# Fitting a nanobody to a DUF192 protein

The surface this nanobody covers combines a short helix, neighbouring strands and several loops, with exposed aromatic and other hydrophobic side chains bordered by positive charges. It belongs to a DUF192 domain-containing protein from Coriobacteriaceae. All structures and binding outcomes here are computed from modelled interfaces, not measured.

Target sequence: MSFKYDIPCVATTRSGAEVPLSLRAAKTFRDKAIGYMGARSIAKFCGTVYSRGRSFHTLFMRIPVDVCWIGRFDPSNQSWPVVSLDASVAPWRILFAPRGAVGGIEVAPGTFTESDRPLLIRRLD

Starting nanobody: QVQLQESGGGLVQPGGSLRLSCAASGRTDNAVFMSWFRQAPGKEREFVAVAVWGVPLTFYADSVQGRFTVSRDDAKNTVYLQMNSLKPEDTAVYYCAITTLDDDDKFKMYWGQGTQVTVSA

Backbone model:
């Protein structure tokens, strides 16, 4: 399965490292439900942004995924604040948004570490 | 909110076939997946097959790929599992499950009671 990752972003981590990302937006009920089900990999530095969502699942996935929980998009600086990271979430899990999160970003596993988690993800377009 | 009723289990010889059914009742308009799991004695419950609601998309565990087929009858809110070329290793209680996405954007999973499949000479 091939996705179009047309939203260039950069994540800034706790240490100040900048990690380039290419995201796609999940826009429909179907996008939210399917996610990366059945995928054997996610392209490096690629992922999906769900700007609204109180839960995610990894049901029926073949691979783990990094989940960045995000707050509301801030148009003044074109960014999402990152509330927390669930790194390398195993398949067969249902996750609920922590306090302060209104959505999330799923990225390839191993994109981030919990010790140097992302704090902010900025759109470059 | 959703009730699931499995049927079609039984005793079959190796190499035989069975067709399981799972009828969903109650609220199903927020259903996103219908799936089959199984649990053999002394083992953890494992995934078998899933059908995505509303589209012709299915996924299978590697151990059953090519032998089992999941399908839906949307008019009856029923999912089926056609099991061919059955092996003794397929002996288990088979569970139907439905996954919903509620109005609060929360995924929930509901389980049936299970139906026994025994593959024995």

Numbering runs sequentially along each chain, without an antibody numbering scheme. At the start, the nanobody's CDR1 and CDR2 loops cover the target helix from F29 to I34, while CDR3 lies along the target strand from S55 to H57. Several nanobody side chains surround target F60. Each round mutates the baseline, the best design so far.

## Round 1

With V to H at position 52 and F to D at position 59, both in CDR2, predicted binding is weaker. Nanobody V52 originally packs against target I34, and nanobody F59 against target M37 and G38. The mutant cannot be placed reliably, so its contacts are unknown. Losing hydrophobic packing is a plausible cause, but neither mutation can be singled out.

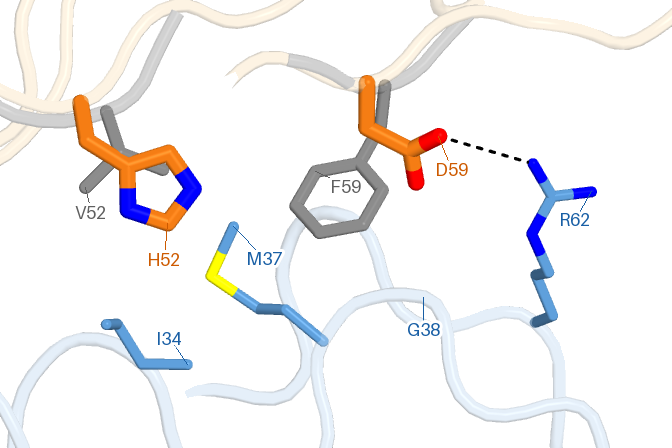
V to H at 52 and F to D at 59, with old side chains in gray, new ones in orange and target I34, M37, G38 and R62 in blue. These views use one predicted model apiece and draw its polar contacts as dashes; the text goes by what most predictions agree on, which may be fewer bonds.

## Round 2

Changing F to W at position 107 in CDR3 makes predicted binding stronger. The phenylalanine rests on target A33, S55, F56 and H57. Tryptophan keeps all four and reaches target I94 too. The extra buried surface probably outweighs the loss of a hydrogen bond to target S55 and of nanobody V52's contact with target I34. W107 joins the baseline.

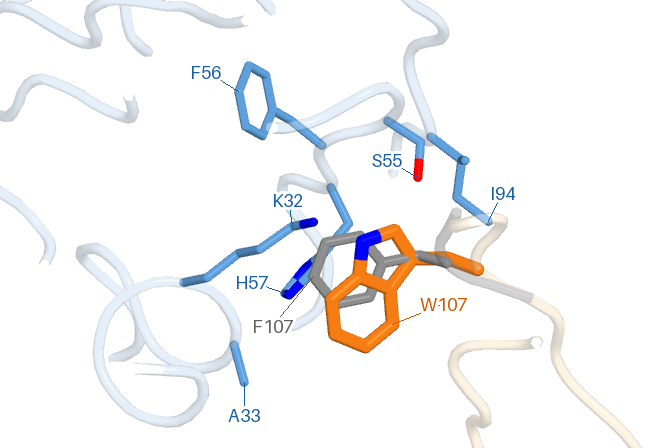
F to W at 107, with target A33, S55, F56, H57 and I94.

## Round 3

T to V at position 99 in CDR3 leaves predicted binding essentially unchanged. Threonine only grazes target L59 and F60, whereas the similarly shaped but nonpolar valine packs against both. The closer contact brings no clear benefit, and the baseline keeps T99.

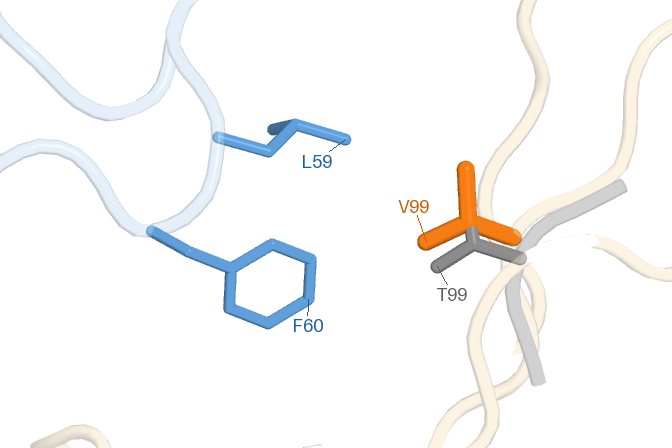
T to V at 99, beside target L59 and F60.

## Round 4

After V to I at position 50 in CDR2, predicted binding is reduced. Both side chains touch target F60, but nanobody F59 loses its contact with target G38. The added carbon may crowd an already filled space and nudge its neighbours, so V50 stays.

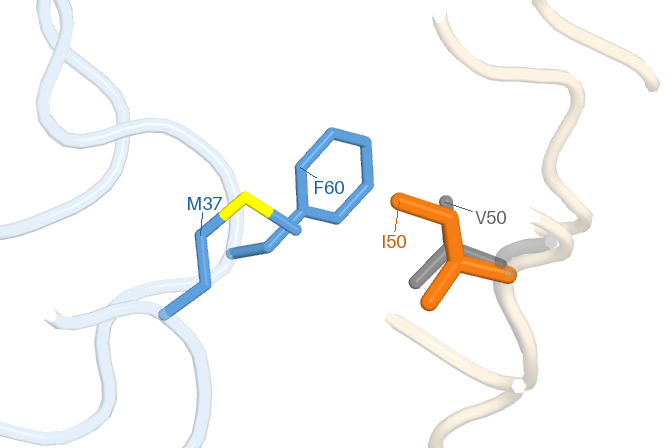
V to I at 50, near target M37 and F60.

## Round 5

Predicted binding is weaker with V to R at position 52. In this baseline the valine just brushes target M37. Arginine makes equally faint contact with target F29 and A33, while nanobody F33 loses target H57. A long, charged residue seems to find no partner on this nonpolar patch, and it is dropped.

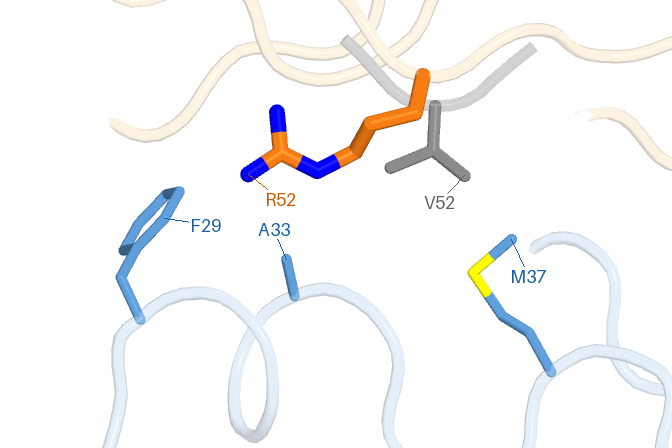
V to R at 52, with target F29, A33 and M37.

## Round 6

L to R at position 57 in CDR2 improves predicted binding. Arginine preserves the leucine's packing on target I34, presumably through its hydrocarbon stem, and nanobody V52 regains contact with that same residue. Yet arginine also brings a positive charge near target R30, which would normally be unfavorable, so the contacts explain the gain only partly. R57 is carried forward.

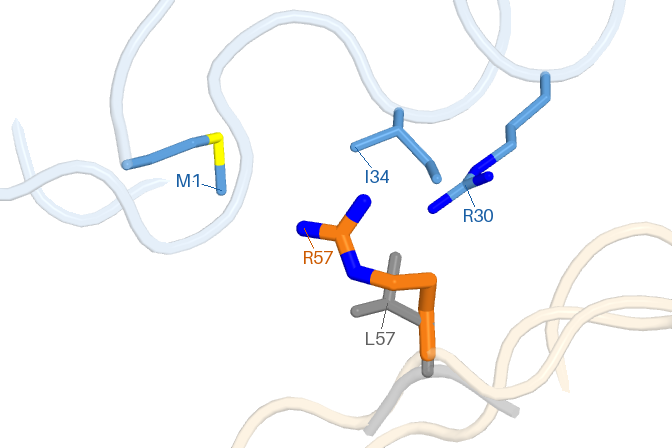
L to R at 57, alongside target M1, R30 and I34.

## Round 7

With F to V at position 33 in CDR1, predicted binding is much weaker. The ring spans target A33, M37, H57 and F60, linking the helix to the strand, while valine reaches only M37 and F60. Nanobody V32 picks up target A33, but nanobody M109 loses target L59. Valine is probably too short to fill this central space, and the ring stays.

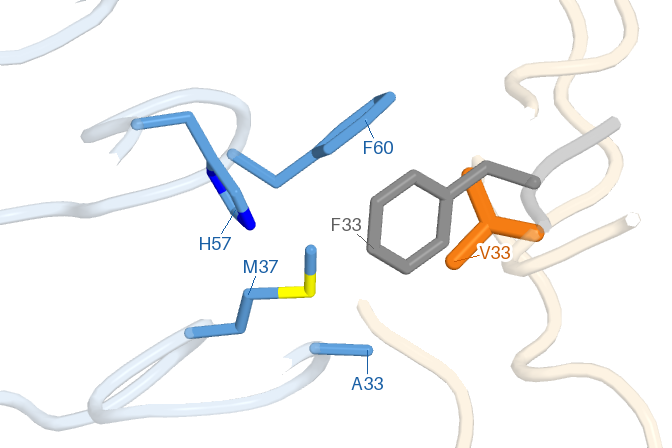
F to V at 33, among target A33, M37, H57 and F60.

## Round 8

F to Y at position 59 reduces predicted binding. Either ring packs on target M37 and G38, and nanobody W107 even gains a hydrogen bond to the backbone of target S55. These contacts do not account for the loss, though the added hydroxyl may give up water without finding a partner. The baseline retains F59.

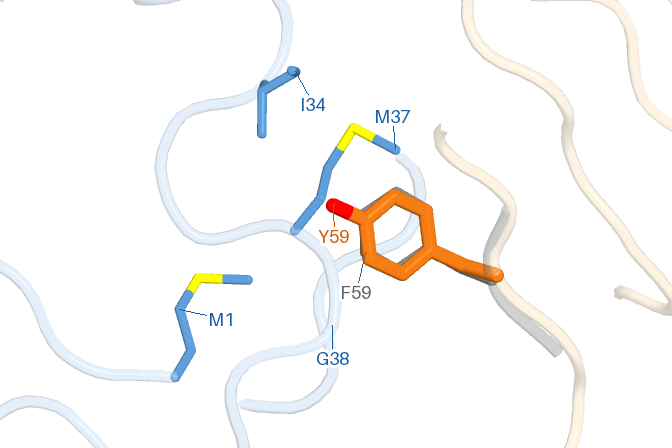
F to Y at 59, with target I34, M37 and G38.

## Round 9

Combining F to I at position 33 with L to G at position 101 in CDR3 sharply reduces predicted binding. Isoleucine, like valine, misses target A33 and H57, and glycine gives up most of the leucine's contact with target F29. Nanobody V55 also loses target R30, although nanobody R57 and W107 gain contacts. The result echoes round 7, but either mutation could contribute. Neither is kept.

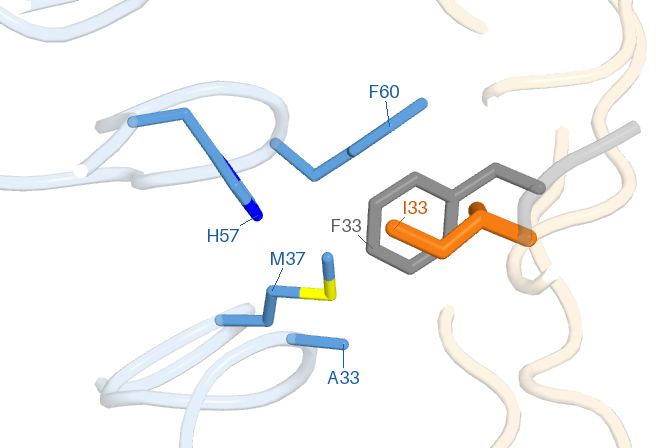
F to I at 33, facing target A33, M37, H57 and F60.

## Round 10

V to T at position 32 and F to Y at position 33, both in CDR1, give stronger predicted binding. Threonine packs on target F29 as valine does. Tyrosine keeps the ring's four partners and adds hydrogen bonds to target H57 and the backbone of target A33.

Elsewhere, nanobody W53 gains target F29, and nanobody W107 takes over from D105 in hydrogen bonding to target S55. Contacts with target A33 from W107 and with target I34 from V52 disappear. A well-partnered tyrosine hydroxyl is an appealing explanation, but the mutations are not tested separately. Both enter the baseline.

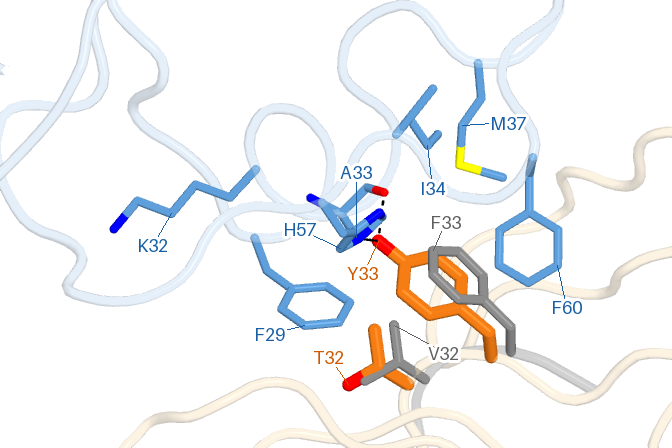
V to T at 32 and F to Y at 33, with target F29, A33, M37, H57 and F60.

## Round 11

Predicted binding is far weaker after V to T at position 55 in CDR2 and D to G at position 105 in CDR3. Threonine still packs on target R30, and the aspartate only skims target R54 and S55 in this baseline, so little direct contact is lost. Removing a negative charge near a basic surface, or loosening CDR3, might matter, but the cause is unresolved. The pair is discarded.

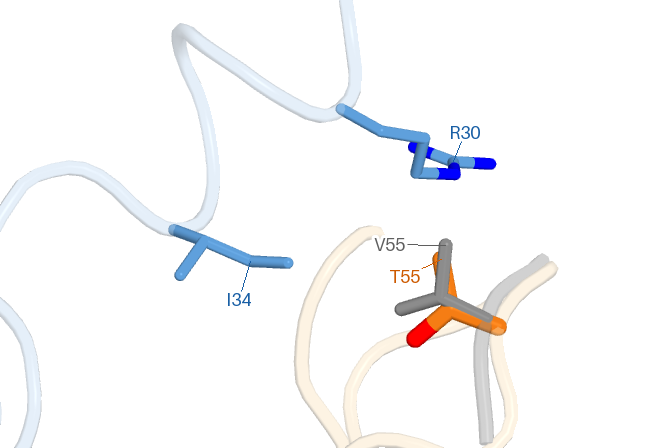
V to T at 55, next to target R30 and I34.

## Round 12

Pairing F to E at position 59 with T to M at position 99 greatly reduces predicted binding. Glutamate still touches target M37 and G38, but puts a charge where a nonpolar ring sat. Methionine packs on target H57 and L59, where threonine grazed L59 and F60. Despite gains elsewhere, nanobody F37 loses target F60, suggesting a disturbed hydrophobic core. The baseline stands.

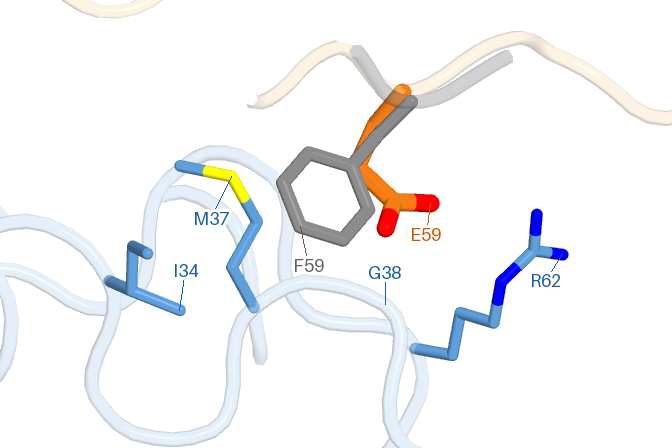
F to E at 59, with target M37, G38 and R62.

## Round 13

With F to L at position 59 and T to V at position 99, predicted binding is much weaker. Leucine trades target M37 for F60 while keeping G38, and valine packs on target L59 and F60. Nanobody F37, W53 and R57 each lose a packing partner. Valine alone was neutral on an earlier baseline, which tentatively points to the missing ring. Both mutations are set aside.

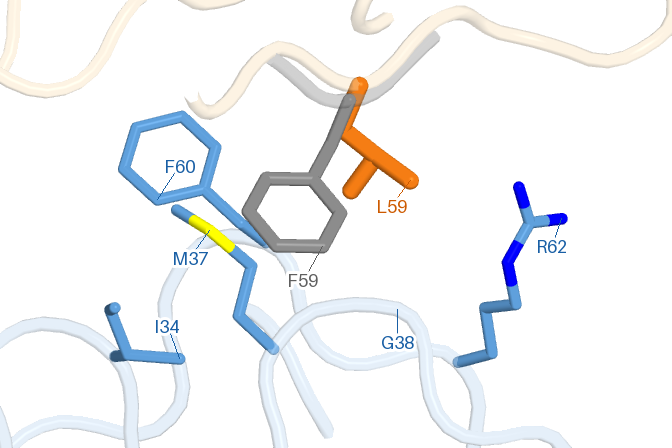
F to L at 59, near target M37, G38 and F60.

## Round 14

K to I at position 106 in CDR3 weakens predicted binding. Lysine packs on target F96. Isoleucine does too, and both it and nanobody D105 now pack on target R54. The contacts offer no explanation, although a branched side chain may suit the loop's shape less well. K106 remains.

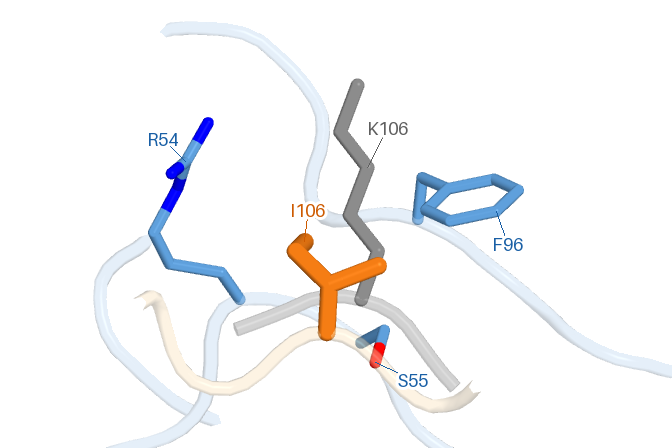
K to I at 106, beside target R54 and F96.

## Round 15

F to Q at position 59 together with T to G at position 99 leaves predicted binding greatly reduced. Glutamine replaces the ring's packing with hydrogen bonds to the backbone of target G38 and F60, and glycine makes no lasting contact. Nanobody Y33 loses target M37 and A33, including its hydrogen bond to the latter. The new polar contacts apparently cannot compensate, and the pair is rejected.

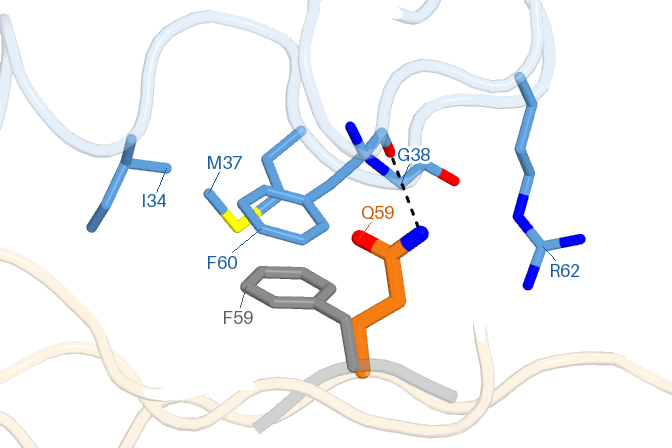
F to Q at 59, with target M37, G38 and F60.

## Round 16

T to V at position 99, alone on the current baseline, gives weaker predicted binding. As in round 3, valine packs on target L59 and F60 where threonine hardly reaches them, so the contacts do not show why the outcome differs. The loss is smaller than in round 13, suggesting that L59 in the nanobody added to the damage there. T99 stays.

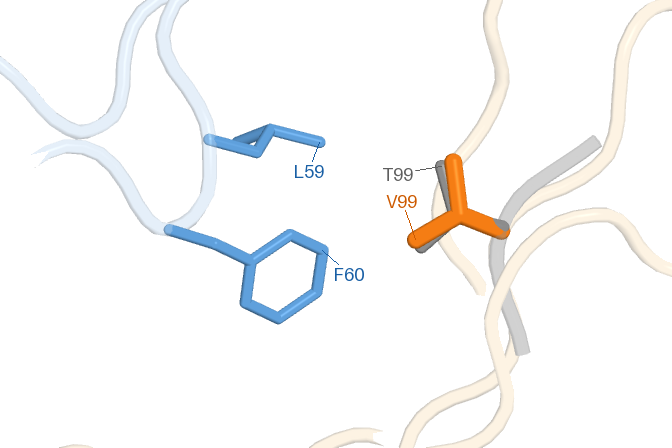
T to V at 99, against target L59 and F60.

## Round 17

For S to T at position 35 in CDR1, predicted binding is far weaker. Both residues touch target F60, but nanobody F37 loses that ring and nanobody W53 loses target F29. One extra methyl group may be enough to unsettle the tight fit around target F60, and serine is retained.

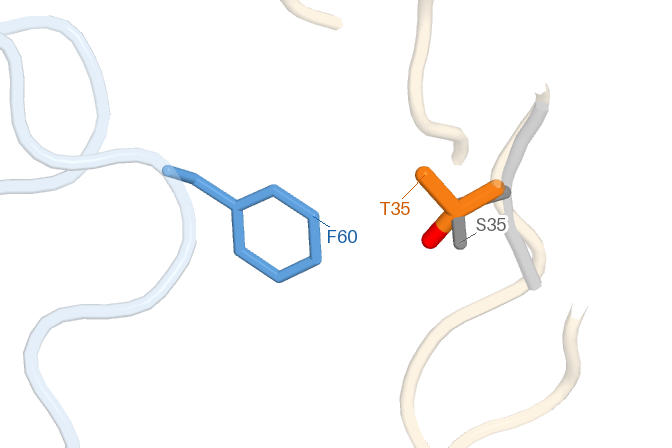
S to T at 35, next to target F60.

## What this target wants

The best design comes from round 10, and its predicted binding is much stronger than the starting nanobody's, with a confidently modelled interface. It carries V to T at position 32, F to Y at position 33, L to R at position 57 and F to W at position 107.

Final nanobody: QVQLQESGGGLVQPGGSLRLSCAASGRTDNATYMSWFRQAPGKEREFVAVAVWGVPRTFYADSVQGRFTVSRDDAKNTVYLQMNSLKPEDTAVYYCAITTLDDDDKWKMYWGQGTQVTVSA

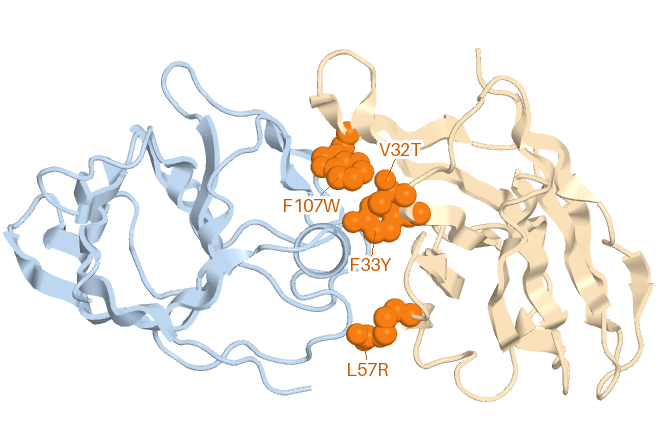
The final complex, with the target in pale blue, the nanobody in pale orange and the mutated side chains as orange spheres.

The predictions favor aromatic rings at three nanobody positions. Position 33 suits a ring that spans target A33, M37, H57 and F60, with tyrosine adding hydrogen bonds. Position 107 prefers tryptophan, which extends to target I94. Position 59 does best with phenylalanine over target M37 and G38.

Around target F60, the models favor keeping nanobody S35 and V50 small, beside the framework rings F37 and F47, which also cover target W92. At the edges, nanobody R57 improves on leucine against target I34, and nanobody D62, never mutated, forms salt bridges with target R40 and R62.

The predictions argue against short branched residues at nanobody position 33, extra bulk at 35 or 50, arginine at 52 and isoleucine at 106. Tighter packing at 99 brings no predicted gain either, so an added contact is worth judging by how the whole interface responds.